Q: The target is protein-glutamate methylesterase/protein-glutamine glutaminase from Betaproteobacteria.

Target sequence: MGARPARDDSGAMNSATRTSVYIVDDSPAIRSRLTEMLSRMDQVTVVGEAGSARDAVEAILRLRPHSVLLDLNLLGVSGMEVLRAVHERAPEVEFIVLTNHSEPQYRRACTAAGARYFLDKTSEFDRVPDVIAKIAALRH

Starting minibinder: SVRRLTREERELLEIANGLIELTREKLAAAEANGGDPAAIAEYRFRLEVLDFLREEVARRRRARRRAEQ

Predicted structure:
Amino acid sequence: MGARPARDDSGAMNSATRTSVYIVDDSPAIRSRLTEMLSRMDQVTVVGEAGSARDAVEAILRLRPHSVLLDLNLLGVSGMEVLRAVHERAPEVEFIVLTNHSEPQYRRACTAAGARYFLDKTSEFDRVPDVIAKIAALRH
Amino acid sequence: SVRRLTREERELLEIANGLIELTREKLAAAEANGGDPAAIAEYRFRLEVLDFLREEVARRRRARRRAEQ
């Protein structure tokens, strides 16, 4: 990888230059859809997933992914605690909130807790790659 | 200059407080009527998020006051 740090022999970006993404959503179907969607992006790698807030906080603080896709409603428990707890200790982790609760008060709460990106799961699901590409571009 | 709430913070607290009171009323009515468990769970989730919003405003205000000292 000396003279070509952004690509390997297969034409894909090597793992050192890829943007790592962690997925937090209690729906296996949504996690699978996101993983498939992101697998088409050479510059992105999914490094893990969690269906609960507790598992998510522990894993994110250990892994320090570049970004986290976060649902606010995790089996009836608020994902806001994940955002607040991680932002306090690892503010470099970029949060993308992806949720069905997209009313202004939820957007404002997430922004106040440190999230820079907020997408409505119903109407903006297909915008996830664009946001992650933006995060990846800011790294370079 | 930051002992007072910013305009944005004041507006957020007014909205959050109003929605908390309304949501508590809806939750109480739903619980009293043997209400739909999905509705009860939704109201509790809304209250949880609104409480986080209020605490975050308070946290930001405390941080600004410490930075002024």

All structures and outcomes here are computed predictions, with no experimental check.

What does the binder edit R46F do?

A: It scores below the starting design, which remains the current lead. An aromatic ring replaces a positive charge on helix 2, but neither design is placed reliably on the target, so contacts cannot explain the drop.

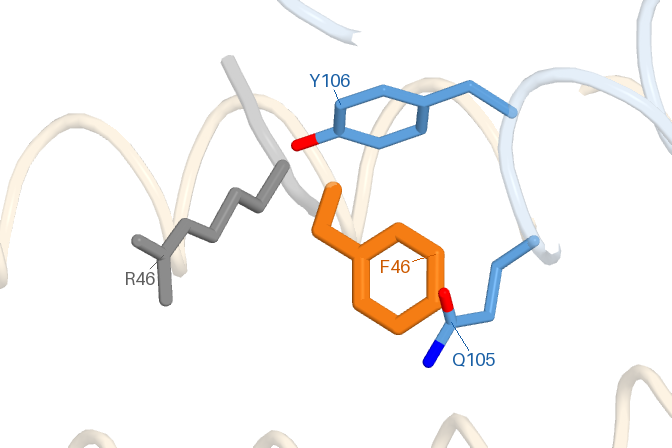
R46F, with the old side chain in gray, the new one in orange, and target Gln105 and Tyr106 in blue. In every panel, a dashed line is a polar contact in that particular model; the text counts only contacts that most of the models share.

Q: What about F45L, next door?

A: This variant is predicted to bind worse. Leucine is smaller than phenylalanine and lacks its ring, but the binder's placement is still too uncertain to show why that matters.

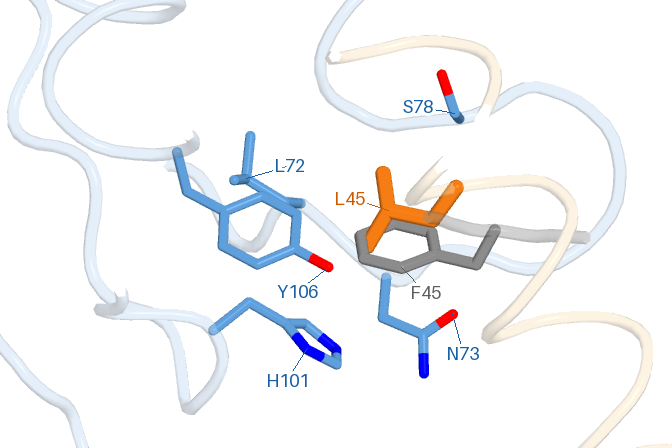
F45L beside target Leu72, Asn73, Ser78, His101 and Tyr106.

Q: And G35A together with R46F?

A: The pair is inferior by the score. Alanine replaces a flexible loop glycine, and again no dependable binding mode appears. R46F is unfavorable alone, so the loss cannot be pinned on G35A.

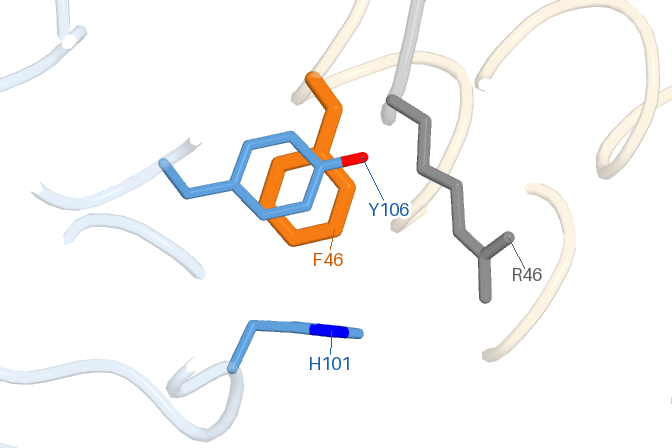
R46F in the double variant, with target His101 and Tyr106.

Q: How do E48Q and E56M fare?

A: They score about level with the current lead and are not kept. Both remove negative charges from helix 2, and contacts now emerge. Binder Gln48 rests against target Ser78 and hydrogen-bonds to its backbone, while binder Met56 only grazes target Ala112.

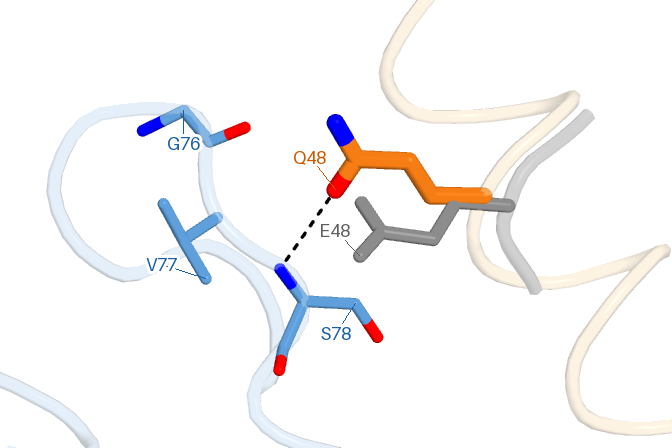
E48Q with target Gly76, Val77 and Ser78.

Q: What happens with F52I?

A: It is computed to be unfavorable. A smaller, branched side chain replaces a ring on helix 2, but with neither design convincingly docked, the cause is unclear.

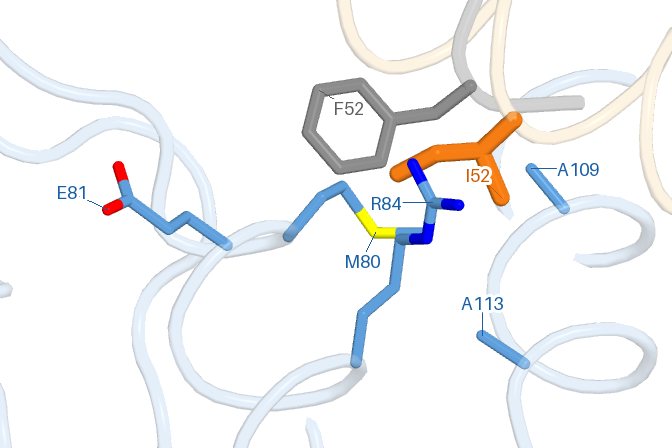
F52I near target Met80, Glu81, Arg84, Ala109 and Ala113.

Q: What about E48Y with E56D?

A: This variant scores far above the start and becomes the current lead. The binder now has a defined position, with its Tyr48 lying against target Ser78, Met80 and Glu81 and hydrogen-bonding to target Arg84. Binder Asp56 just brushes target Ala112.

Tyrosine offers a broad ring and a polar tip, and it removes a negative charge near target Glu81. That suggests it contributes more, though the edits are not tested separately.

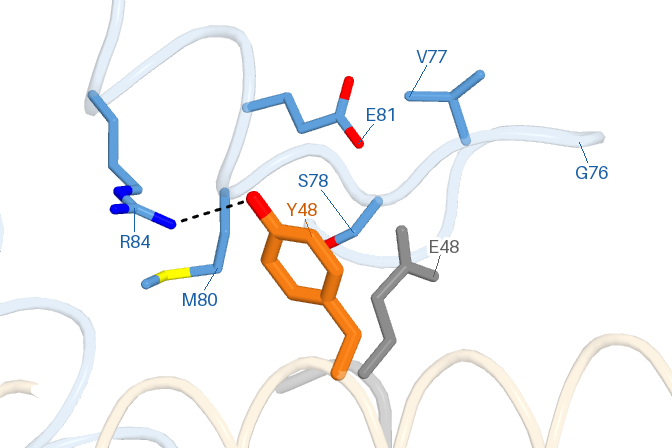
E48Y among target Ser78, Met80, Glu81 and Arg84.

Q: How does F45L do on this new background?

A: It is less likely to bind, by the model. Binder Phe45 nestles among target Leu72, Ser78, His101 and Tyr106, whereas leucine misses Leu72. The hydrogen bond from binder Glu42 to target Asn73 also disappears. The ring probably fills this site better.

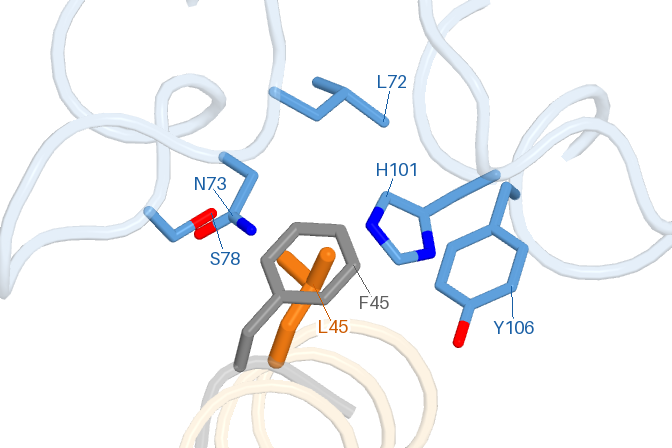
F45L with target Leu72, Asn73, Ser78, His101 and Tyr106.

Q: And if E42D accompanies F45L?

A: That also scores below the current lead. On helix 2, binder Asp42 keeps glutamate's hydrogen bond to target His101 but loses the one to Asn73. Binder Leu45 touches target Asn73 and gives up Tyr106. Farther away, binder Glu8 loses its salt bridge with target Arg108.

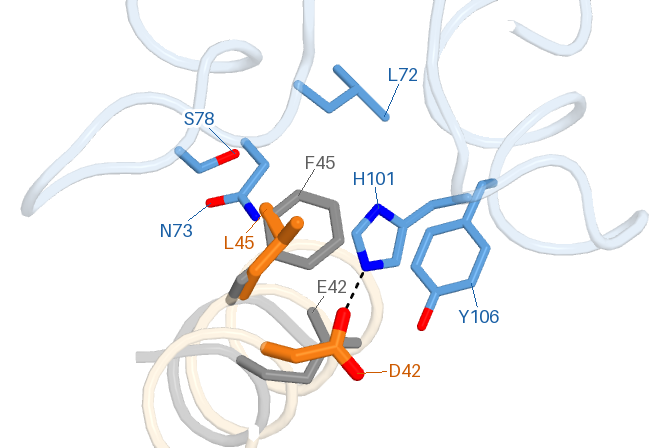
F45L and E42D with target Leu72, Asn73, Ser78, His101 and Tyr106.

Q: What do L53Q and D56M do together?

A: They are predicted to bind far worse, and the binder no longer settles into a reliable position. Its Leu53, on helix 2, ordinarily sits against target Gln105, Arg108 and Ala109, while its Asp56 hardly reaches target Ala112. Making a well-packed leucine polar is a plausible cause, but D56M may share the blame.

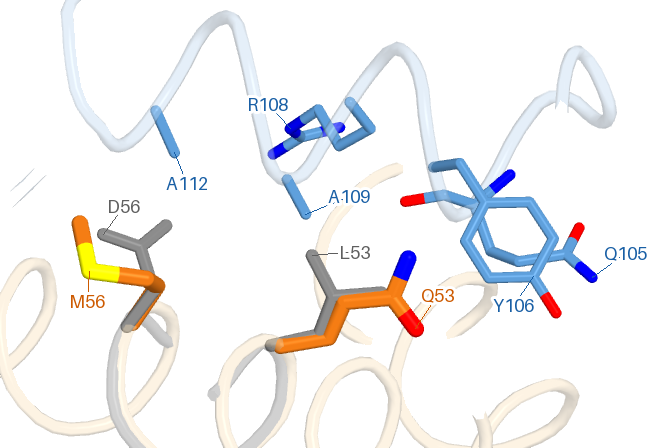
L53Q and D56M laid onto the earlier design's pose, with target Gln105, Tyr106, Arg108, Ala109 and Ala112.

Q: What about the charge reversal R3E?

A: The score is essentially unchanged, so the current lead stays. This position lies in a loop near the binder's N-terminus, where neither side chain makes lasting contact with the target.

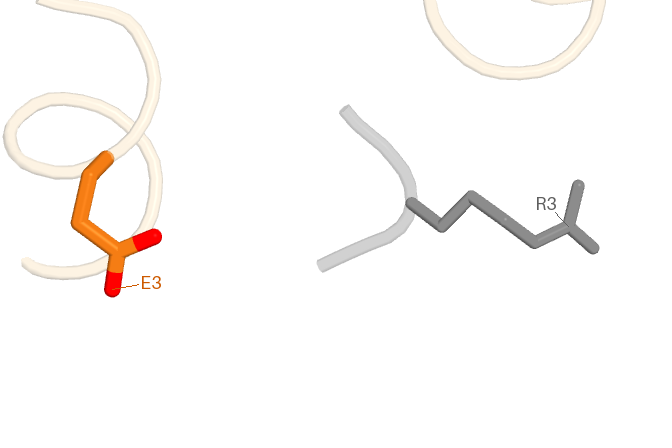
R3E, with the old binder laid onto the new pose and no target residue close enough to draw.

Q: And E42D by itself?

A: It is computed to be unfavorable. Binder Glu42 hydrogen-bonds to target Asn73 and His101, while aspartate, a carbon shorter, only skims His101. A new hydrogen bond from binder Arg46 to target Tyr106 does not make up the difference. Reach seems to matter, since both Asp42 variants lose the Asn73 bond.

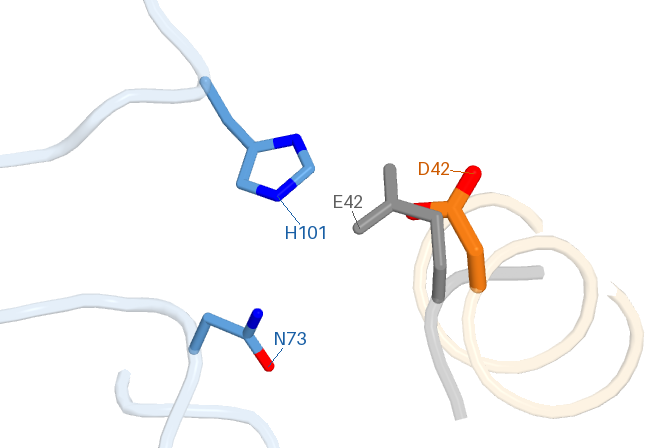
E42D beside target Asn73 and His101.

Q: How does D56W fare?

A: It roughly ties with the current lead and is not carried forward. Tryptophan leans on target Ala112, which aspartate scarcely meets, but extra contact at this spot apparently adds little.

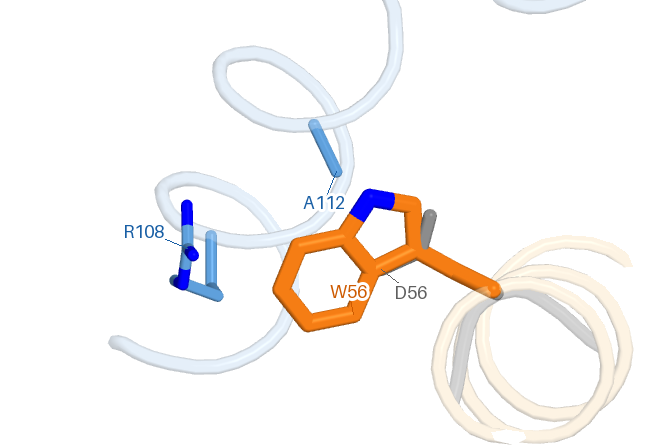
D56W with target Arg108 and Ala112.

Q: What about F52W?

A: By the score, it is inferior. Binder Phe52 covers a largely nonpolar patch formed by target Met80, Arg84, Ala109, Ala112 and Ala113. Tryptophan loses the Arg84 contact, and binder Tyr48 loses its hydrogen bond to that arginine. With isoleucine also unfavorable in the starting design, phenylalanine's size and shape appear to suit this patch.

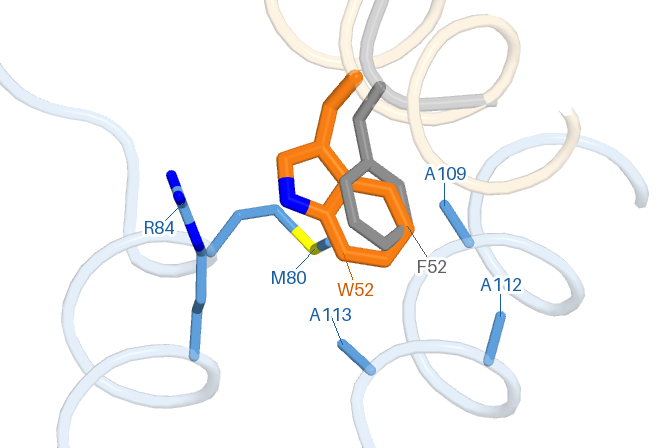
F52W against target Met80, Arg84, Ala109, Ala112 and Ala113.

Q: What does L19E do, on helix 1?

A: It is predicted to bind far better and becomes the current lead, retaining E48Y and E56D. Binder Leu19 simply rests on target Gln105. Glutamate hydrogen-bonds to both Gln105 and Tyr106 and lies against that tyrosine. Binder Leu12 also gains contact with target Pro104 and Gln105, and binder Ile15 with Gln105.

A carboxylate can accept hydrogen bonds from amide and hydroxyl groups, which may help seat helix 1 against the target.

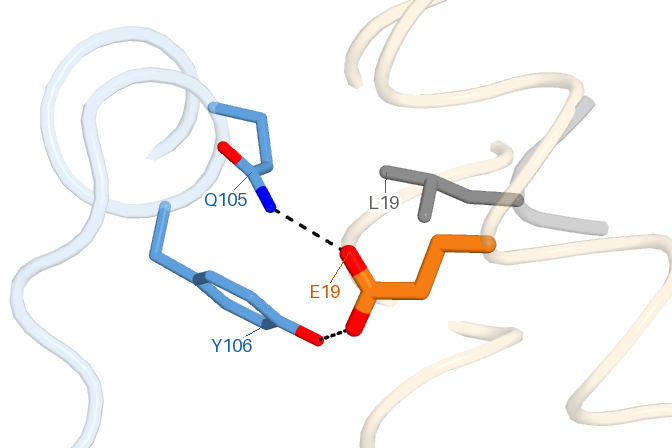
L19E with target Gln105 and Tyr106.

Q: And E19T combined with F45L?

A: This variant scores far below the current lead. Binder Thr19, probably too short, loses the hydrogen bonds to target Gln105 and Tyr106, and the new contacts of binder Leu12 and Ile15 vanish too. Binder Leu45 lacks phenylalanine's contact with target Ser78. F45L is unfavorable alone, so both edits may contribute.

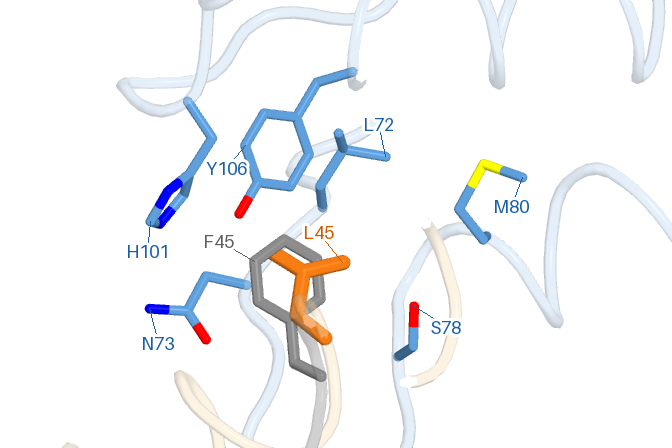
F45L amid target Leu72, Asn73, Ser78, Met80, His101 and Tyr106.

Q: What happens with Y48E and D56E?

A: Restoring these starting residues makes the design far less likely to bind, by the model. Binder Glu48 only grazes target Ser78, giving up tyrosine's packing and its hydrogen bond to target Arg84. Binder Asp56 sits against target Ala112 in the current lead, whereas Glu56 merely brushes Ala112 and Arg84.

The binder also shifts. Its Glu11 gains a salt bridge with target Arg108, but its Leu12 leaves target Pro104 and Gln105, and its Glu19 loses the bond to target Tyr106. The contacts of helix 1 thus seem to depend on how helix 2 is anchored.

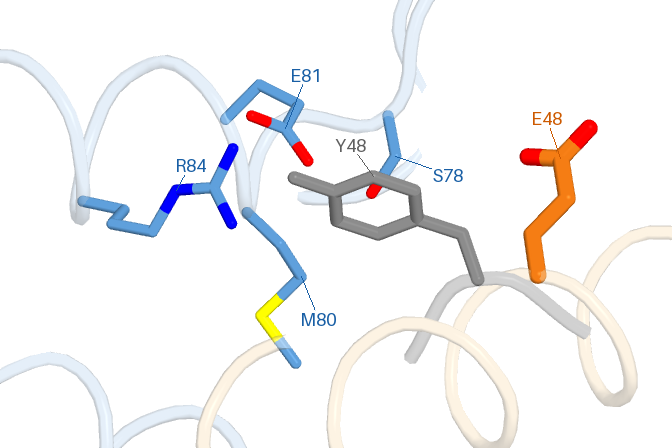
Y48E with target Ser78, Met80, Glu81 and Arg84.

Q: Which design is best overall?

A: The one carrying L19E, E48Y and E56D. It is predicted to bind far better than the start, with a confidently modelled interface.

Final sequence: SVRRLTREERELLEIANGEIELTREKLAAAEANGGDPAAIAEYRFRLYVLDFLREDVARRRRARRRAEQ

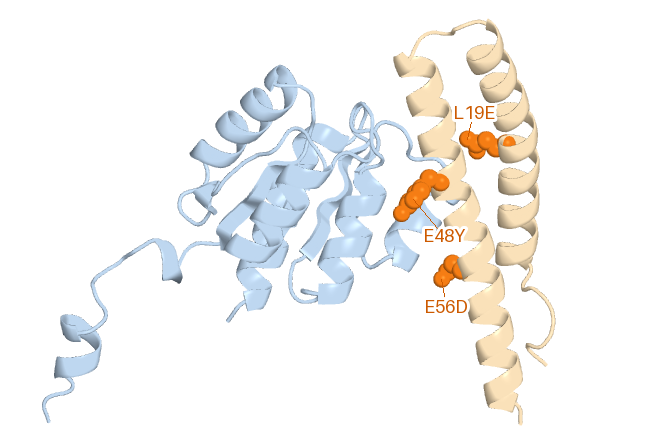
The final complex, with the target in pale blue, the binder in pale orange, and the side chains from L19E, E48Y and E56D as orange spheres.

Q: What does this target want from a binder?

A: The predictions favor an aromatic and nonpolar face on binder helix 2. Phe45 fits by target Leu72, His101 and Tyr106, Tyr48 spans target Ser78 to Arg84, and Phe52 covers target Met80 and the nearby alanines. Binder Leu53 meets target Gln105, Arg108 and Ala109, with binder Val49 and Leu50, both untested, adding to the packing.

Around that face, they favor glutamates long enough to reach polar partners: binder Glu19 for target Gln105 and Tyr106, and binder Glu42 for target Asn73 and His101. Helix 1 adds packing through Leu12 and Ile15, and a salt bridge from Glu8 to target Arg108. Binder Arg60 lies near that same arginine, a possible repulsion that no variant tests.

Binder positions 3 and 56 tolerate the single edits tried. The predictions disfavor shortening Glu42, shrinking Phe45 to leucine, and swapping Phe52 for isoleucine or tryptophan, as well as R46F in the starting design. On the evidence of paired edits, they also argue against threonine at 19, glutamate at 48 and glutamine at 53.